The site on the cell division protein ZapA, from Eubacteriales, poses a problem of mixed chemistry. A pair of strands presents positive and negative side chains close together, along with exposed backbone at the turn between them, while the neighbouring helices and loop offer both nonpolar and polar groups. A binder has to cover this surface while finding partners for the polar groups it takes away from water.

Target sequence: MCKKNKVIVRIGGREYAVRGTESEEYIHKVAIYVDKKMQELSSKQPPLSISMLAILTAINLADEVIKQKDEIKRLQKELDQLKNTPKAAERERVNVYDIPKKLRR

Starting antibody Fv: VH: QVQLVQSGSEVKKPGASVKVSCKASGYTFTDHSLSWVRQAPGQGLEWMGWIASSSGFAKYGNNLQGRVTVTTDTSTATAYMEVRSLTSDDTAVYYCARYPIAEDETQDVVWGQGTLVTVSS VL: DVVMTQSPLSLPVTLGQPASISCRSSQSLQYSNNDTQLNWFQQRPGQSPRRLIYKVSNRDSGVPDRFSGSGSGTTFTLKISRVEAEDVGIYYCMQAQRYPDTFGQGTKVEIK

Here is the predicted structure of the unmutated complex.
Amino acid sequence: MCKKNKVIVRIGGREYAVRGTESEEYIHKVAIYVDKKMQELSSKQPPLSISMLAILTAINLADEVIKQKDEIKRLQKELDQLKNTPKAAERERVNVYDIPKKLRR
Amino acid sequence: QVQLVQSGSEVKKPGASVKVSCKASGYTFTDHSLSWVRQAPGQGLEWMGWIASSSGFAKYGNNLQGRVTVTTDTSTATAYMEVRSLTSDDTAVYYCARYPIAEDETQDVVWGQGTLVTVSS
Amino acid sequence: DVVMTQSPLSLPVTLGQPASISCRSSQSLQYSNNDTQLNWFQQRPGQSPRRLIYKVSNRDSGVPDRFSGSGSGTTFTLKISRVEAEDVGIYYCMQAQRYPDTFGQGTKVEIK
Repeated sequence: MCKKNKVIVRIGGREYAVRGTESEEYIHKVAIYVDKKMQELSSKQPPLSISMLAILTAINLADEVIKQKDEIKRLQKELDQLKNTPKAAERERVNVYDIPKKLRR
Repeated sequence: QVQLVQSGSEVKKPGASVKVSCKASGYTFTDHSLSWVRQAPGQGLEWMGWIASSSGFAKYGNNLQGRVTVTTDTSTATAYMEVRSLTSDDTAVYYCARYPIAEDETQDVVWGQGTLVTVSS
Repeated sequence: DVVMTQSPLSLPVTLGQPASISCRSSQSLQYSNNDTQLNWFQQRPGQSPRRLIYKVSNRDSGVPDRFSGSGSGTTFTLKISRVEAEDVGIYYCMQAQRYPDTFGQGTKVEIK
């Protein structure tokens, strides 16, 4: 069931109507995250227009997303290696006792 | 044209609750939010909280969140503010206010007429 | 919370003379060019508050041009170029930039 919710959110002291299929609670959570990021970025440089601050925020959020996607890929590869090779769980008889390199399992 | 009409004054005993209504007219209720502000006798203004009229999502002043609940009824275009566990420090005039939206910040801030709540034993 | 500190708290003024009210925030309210959510409200005796100025320097509809606002960062000022009898009341600054919204203590303007 795909209904769009209309939610009034507050970002930078301004109220915006946002429509989405997610819960109203989630939409507010997203708005709060954006607001915090915009506030952080606004304090780190000379004043920008509101449109420039929003573009800067979008760039920073996109950077976070790209980095998180890359980390997810890296972790998925590590998980696949552990499933396909019996490494950390087996070798240790390995004598395991704290142990930086052995072990994971 | 835009109006906020609040419920009448109330006298309460310590420990009771009070619920103040704020009826909106002259605009699309769900396109805006409402703020609640109170003023103790002879004192300044204190922001109590904010509610998004469409969703009912609310945020409160940091010292009030345990005792104050703000709600809306979109079918009657009415907001409500409830303060529980009243003390004499809660004696104040309580206001609702509607702020402009980002698309038109030149809109007026509209205030209710205020509701005096007196807490006395 | 951002603390808003007004000065003076009491301001007796002669009719026709200028008045100036200062508001200082405990944290910078800088956000974007000309877009800091710093507002000024007037409360006449026995009335609900009325917004005079929004975003530091923008007058609301129907506000006389003798009222002006300025400032940035942590320091903001409301000026009345020539005080009239109808200007008696209490003036509040309020920030809505950083949750939660906060008001200054108020400045009572009265005719001496």

Every structure and every verdict on binding here comes from computation, not from measurement. Antibody residues carry H: for the heavy chain or L: for the light chain, and target residues have no prefix. Numbering runs sequentially along each chain and follows no antibody scheme. Each trial is made on the best design so far, called the reference, and is compared with it.

In the starting model, the heavy chain lies along the strands from K6 to Y16 and reaches the helix at E24 and H28. The light chain meets R10, R14 and the turn at G12 and G13, and its CDR-L1 extends over the region from M38 to L53.

## Trial 1: L:K55V

L:K55V is predicted to be neutral. The lysine, in CDR-L2, holds its positive charge near that of R14, whereas valine is uncharged and only grazes the arginine. Removing a possible repulsion is evidently not enough, perhaps because the flexible lysine pays little for it and valine offers R14 nothing in return. The reference keeps its lysine.

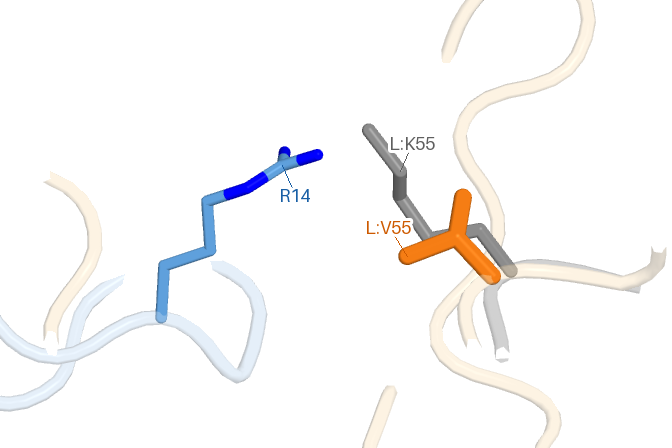
L:K55V beside R14, with the old side chain in gray, the new one in orange and the target in blue, as in all the close-ups. In every panel, a dashed line is a polar contact in that particular model; the text goes by what most predictions agree on, which may be fewer bonds.

## Trial 2: L:A96R

With L:A96R, computed binding goes up. The alanine in CDR-L3 makes only marginal contact with R10 and G13. Arginine reaches far enough to form a salt bridge with E15, and it also lies against R10 and makes a backbone hydrogen bond with it.

There are apparent costs: the new positive charge is near that of R10, and H:S33 loses its backbone hydrogen bond to E15. The likely reading is that pairing with E15 and covering more of the strand outweigh both. L:A96R enters the reference.

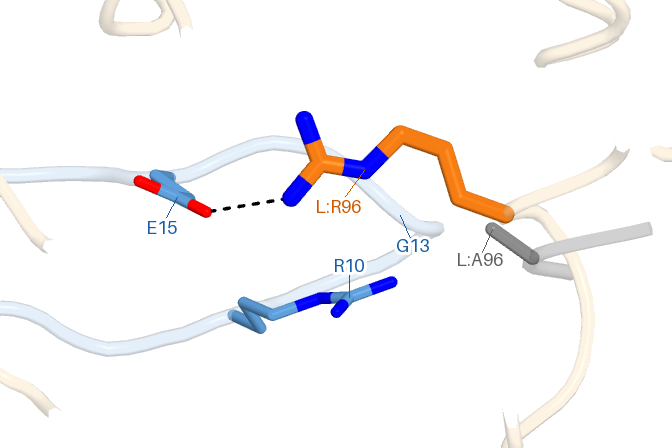
L:A96R with R10, G13 and E15.

## Trial 3: H:A52L

The H:A52L variant is predicted to bind worse. Alanine at this CDR-H2 position rests against I8. With leucine, the model cannot settle on a reliable arrangement of the complex, so there are no new contacts to interpret. Although leucine suits an isoleucine chemically, there may be room here for little more than a methyl group. The alanine stays.

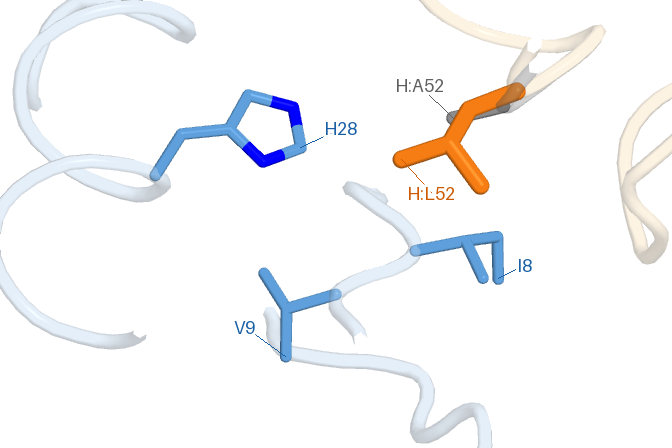
H:A52L with I8, V9 and H28.

## Trial 4: L:D101W

L:D101W is predicted to be strongly deleterious. The aspartate in CDR-L3 forms a salt bridge with R10, and the tryptophan variant yields no trustworthy binding geometry. The substitution both removes a negative charge and introduces a large ring, and either could be responsible. The acid may be especially useful now that L:R96 sits near R10, and it is retained.

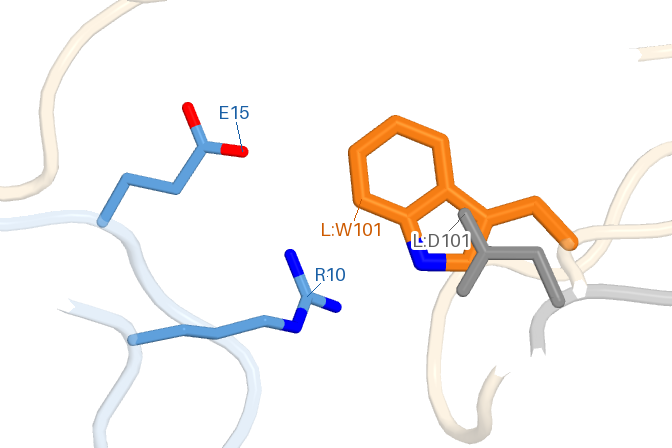
L:D101W with R10 and E15.

## Trial 5: L:Q97L

L:Q97L is superior by the score. The glutamine in CDR-L3 hydrogen-bonds to the backbone of G12. Leucine gives up that bond, lies against G12 instead, and makes a backbone hydrogen bond with Q39. Because glycine has no side chain, the turn offers an open surface that a nonpolar group can plausibly cover well.

The effects reach the heavy chain. H:S33 recovers its backbone hydrogen bond to E15, H:S54 bonds to the backbone of I8, and H:F57 gains contact with I32. Meanwhile L:Y31 loses contact with Q39, and L:Q37 with G13. The benefit may therefore come partly from a reseating of the whole Fv. L:Q97L is carried forward.

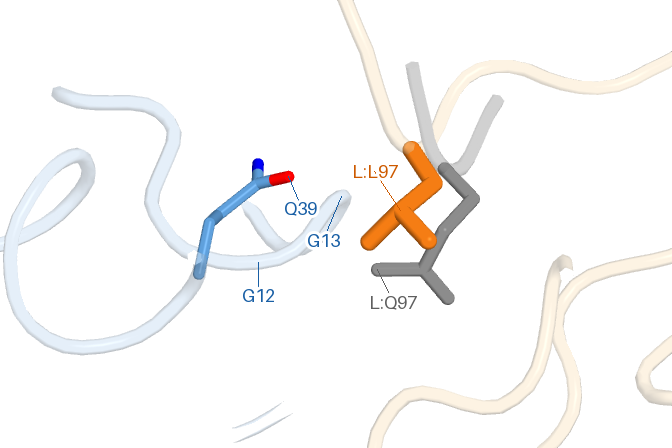
L:Q97L with G12, G13 and Q39.

## Trial 6: H:I101T

Computed binding is essentially unchanged by H:I101T. Isoleucine and threonine at this CDR-H3 position both just brush E15. The added hydroxyl finds no bond to the glutamate, which suggests that the position is too peripheral for this change in polarity to matter. The reference keeps isoleucine.

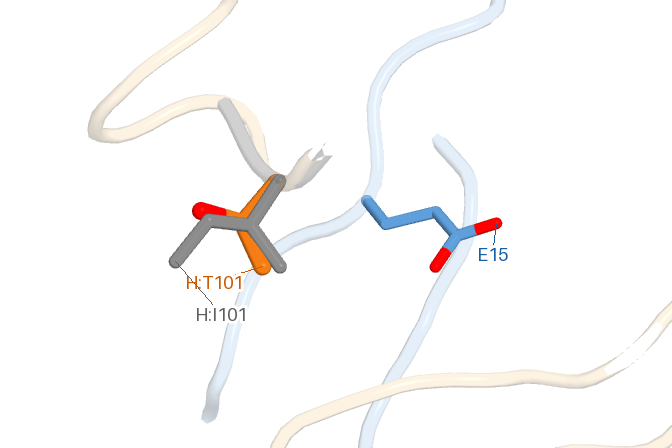
H:I101T near E15.

## Trial 7: L:S32N

L:S32N is predicted to bind worse. The serine in CDR-L1 fits against S49 and I50, while asparagine keeps only the contact with I50. Elsewhere, L:Y31 loses contact with S42, and the hydrogen bonds from L:Q37 to the G12 backbone and from H:S54 to the I8 backbone disappear. The larger amide probably nudges a closely fitted loop out of place, with effects across the interface. Serine remains.

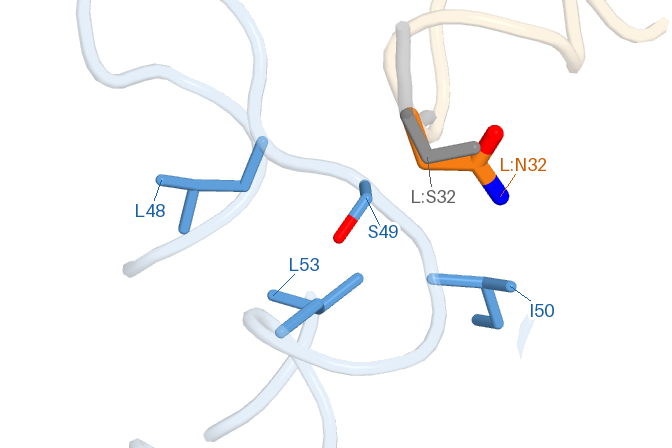
L:S32N with L48, S49, I50 and L53.

## Trial 8: H:A102F

With H:A102F, computed binding goes down. Both residues at this CDR-H3 position touch R14 and Y16 and form a backbone-to-backbone hydrogen bond with E15. A phenyl ring might seem a natural partner for arginine and tyrosine, but it reaches no additional target residue. The contacts do not explain the decline, and the substitution is dropped.

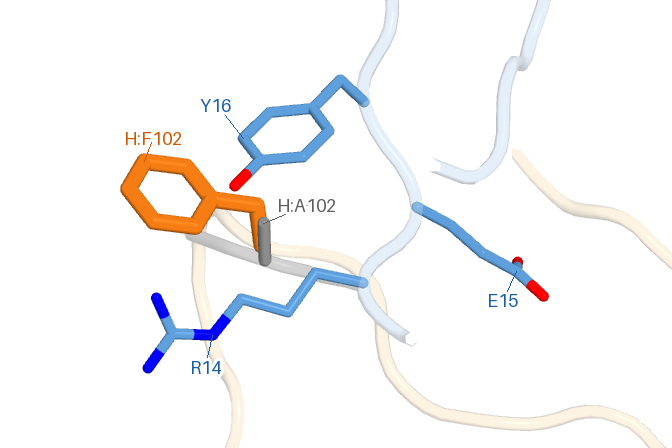
H:A102F with R14, E15 and Y16.

## Trial 9: H:S33G

H:S33G is predicted to be beneficial. The serine in CDR-H1 bonds to E15 through both its backbone and its hydroxyl, and glycine keeps only the backbone bond. A gain is hard to derive from a lost hydrogen bond alone. One possibility is that E15, already engaged by H:W50 and L:R96, has little need of the hydroxyl, and that glycine lets the backbone approach more comfortably. H:S33G joins the reference.

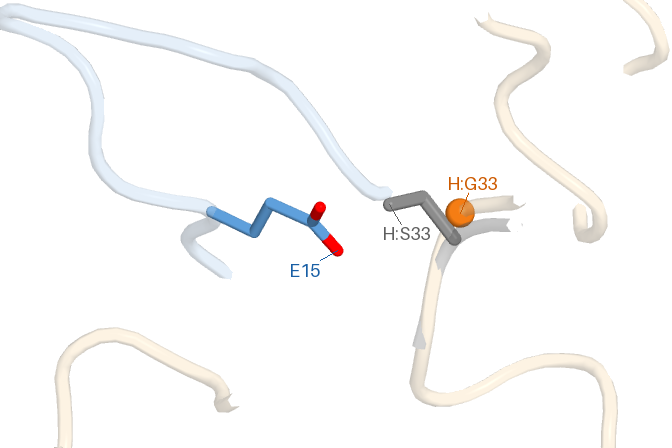
H:S33G beside E15.

## Trial 10: H:E103L

The score does not separate H:E103L from the reference. The glutamate in CDR-H3 is only in fleeting contact with E15 and A17, and leucine has no consistent contact with the target. The position seems to contribute little with either an acid or a nonpolar side chain, so the glutamate is left in place.

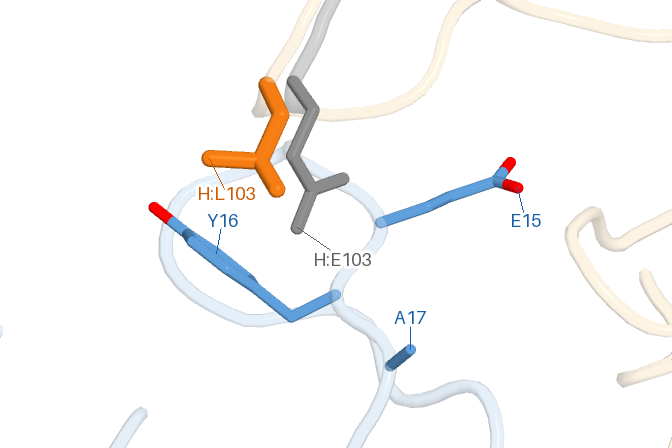
H:E103L with E15, Y16 and A17.

## Trial 11: L:L97Q

The reversion L:L97Q is inferior by the score. In the current reference, leucine lies against both G12 and Q39 and makes a backbone hydrogen bond with Q39. Glutamine trades these for its original bond to the G12 backbone.

Contacts appear between L:S32 and S49, L:Q37 and G13, and L:R98 and Q39. In exchange, L:N33 loses S49, L:R96 no longer rests against R10, and L:Q37 loses its own bond to the G12 backbone. The result agrees with trial 5, now with H:G33 present, and supports the inference that nonpolar cover suits this spot better than an amide. Leucine stays.

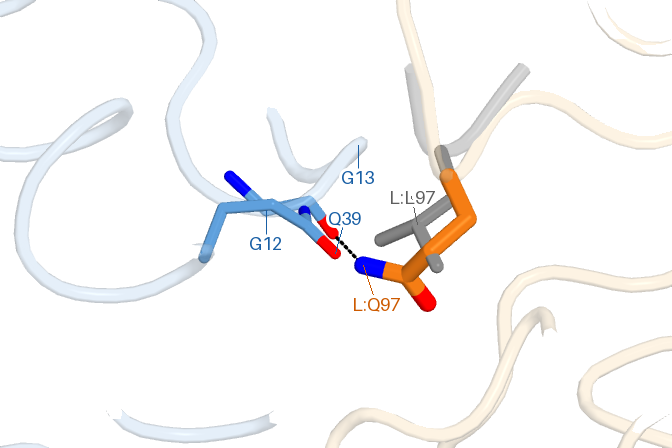
L:L97Q with G12, G13 and Q39.

## Trial 12: L:K55D and L:Y99G

Together, L:K55D and L:Y99G are predicted to bind better. Aspartate in CDR-L2 replaces a positive charge near R14 with a salt bridge to it. Glycine in CDR-L3 removes a tyrosine that lay against R10 and hydrogen-bonded to it, and makes no lasting contact of its own.

Around them, L:Q37 gains contact with R14 and L:R98 gains a hydrogen bond to S42. L:R96 loses its packing against R10 and a bond to the G13 backbone, and the L:L97 side chain draws away from Q39.

The new salt bridge is an appealing explanation, and it would fit trial 1, where merely removing the charge did nothing. However, deleting the tyrosine could also let CDR-L3 settle differently. Neither substitution is tested alone, so the credit cannot be divided. Both enter the reference.

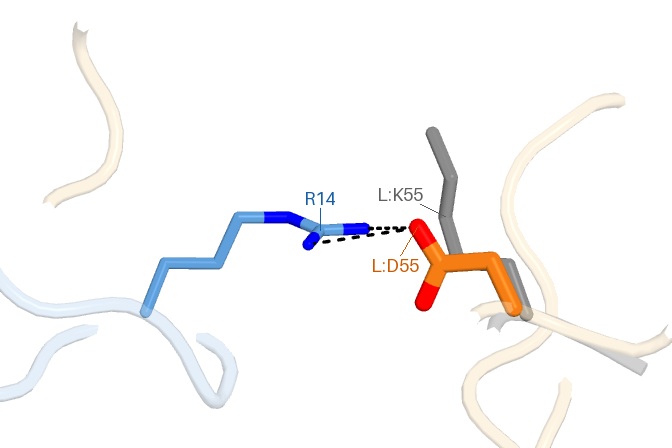
L:K55D, one of the two substitutions in this trial, beside R14.

## Trial 13: H:T30S

H:T30S makes no appreciable difference to computed binding. Threonine in CDR-H1 is at the limit of contact with I8, and so is serine. The deleted methyl group apparently does little for the interface, and the reference keeps threonine.

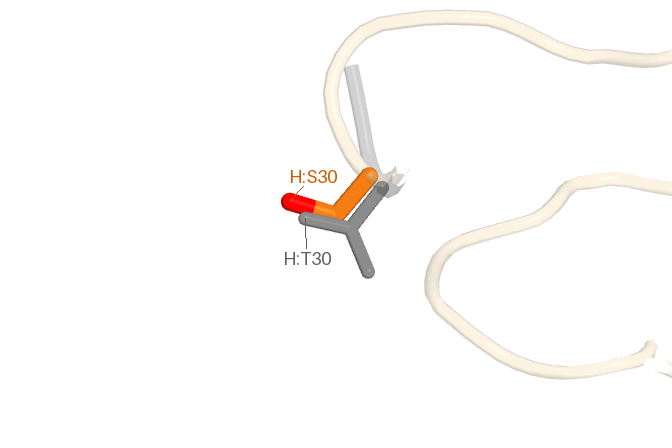
H:T30S, with no target residue near enough to be drawn.

## Trial 14: L:D55E

L:D55E is predicted to bind about equally well. Glutamate preserves the salt bridge with R14, although L:Q37 loses its contact with that arginine. The long, flexible R14 side chain can presumably meet an acid of either length. Aspartate is kept.

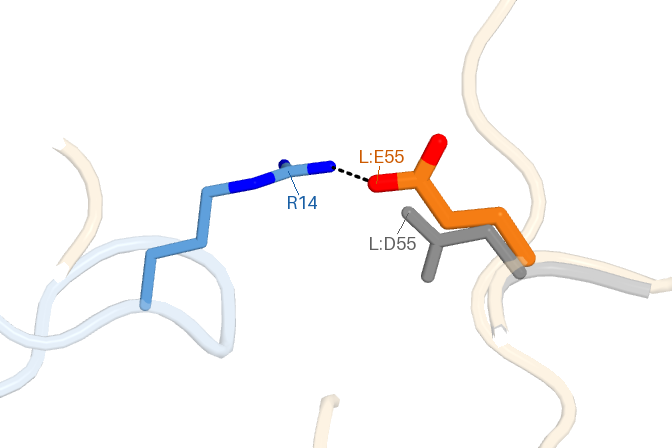
L:D55E beside R14.

## Trial 15: H:Y99L

H:Y99L is predicted to be deleterious. This tyrosine belongs to CDR-H3 and is distinct from the light-chain tyrosine replaced earlier. It scarcely reaches E15, as is also true of leucine, and the only other change is a new contact between L:S32 and S49. Target contacts do not account for the loss. The ring may support the shape of CDR-H3 or the pairing of the two chains, and it is retained.

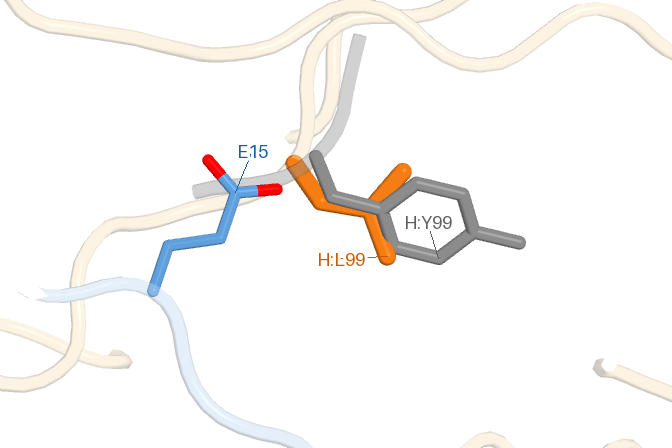
H:Y99L near E15.

## Trial 16: H:E105Q

With H:E105Q, computed binding holds level. The glutamate in CDR-H3 lies against R14 and forms a salt bridge with it. Glutamine keeps the packing and makes a hydrogen bond instead. With L:D35 and L:D55 already pairing with R14, a neutral partner may suffice here. The reference is unchanged.

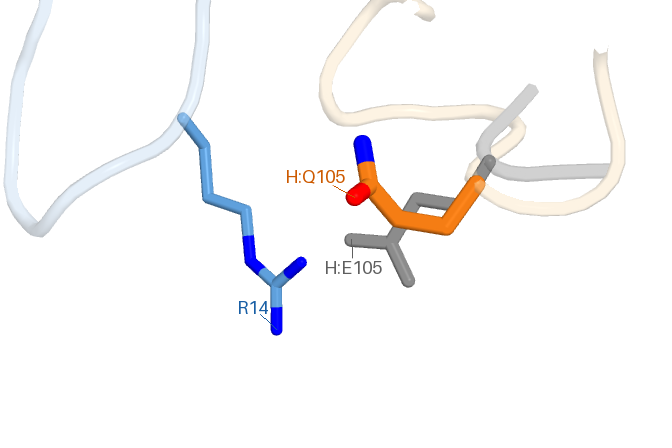
H:E105Q beside R14.

## The resulting design

The best design is the reference established in trial 12, carrying H:S33G, L:K55D, L:A96R, L:Q97L and L:Y99G. It is predicted to bind far better than the starting Fv, and its interface is modelled with confidence.

Final sequence: VH: QVQLVQSGSEVKKPGASVKVSCKASGYTFTDHGLSWVRQAPGQGLEWMGWIASSSGFAKYGNNLQGRVTVTTDTSTATAYMEVRSLTSDDTAVYYCARYPIAEDETQDVVWGQGTLVTVSS VL: DVVMTQSPLSLPVTLGQPASISCRSSQSLQYSNNDTQLNWFQQRPGQSPRRLIYDVSNRDSGVPDRFSGSGSGTTFTLKISRVEAEDVGIYYCMQRLRGPDTFGQGTKVEIK

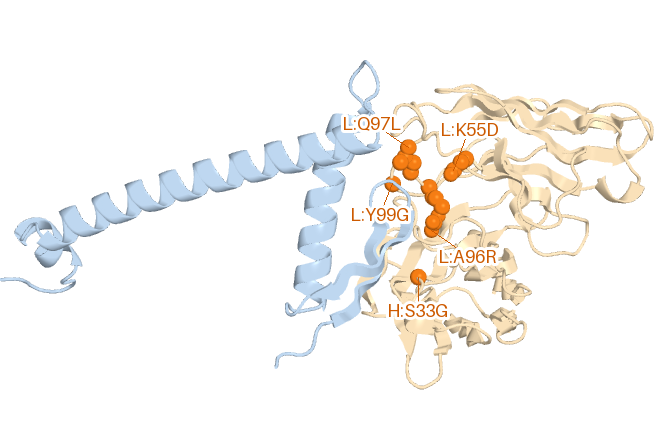
The whole final complex, with the target in pale blue, the binder in pale orange and the side chains that differ from the start as orange spheres.

## What this target wants

The predictions favor charge partners along the strands: L:D101 for R10, L:R96 for E15, and acids around R14. At L:55, aspartate and glutamate serve equally, although the gain from an acid is seen only together with L:Y99G. H:105 can be either glutamate or glutamine. H:D31 pairs with K6 and L:D35 with R14, but neither is tested.

Where the binder comes close to the target, the models prefer small residues: glycine at H:33, alanine at H:52 and H:102, and serine at L:32. Over the G12 turn they prefer leucine to glutamine at L:97. The rest of the modelled interface, never varied, includes H:W50 across I8, R10 and E15, H:F57 against H28 and I32, L:Y31 among M38, I50 and L53, and a backbone pairing between L:N33 and L48.

The predictions argue against adding bulk at the close-fitting positions, exchanging the acid at R10 for a large ring, or replacing H:Y99 with leucine, even though it has little contact with the target. The substitutions tried at the peripheral positions H:30, H:101 and H:103 bring no computed gain.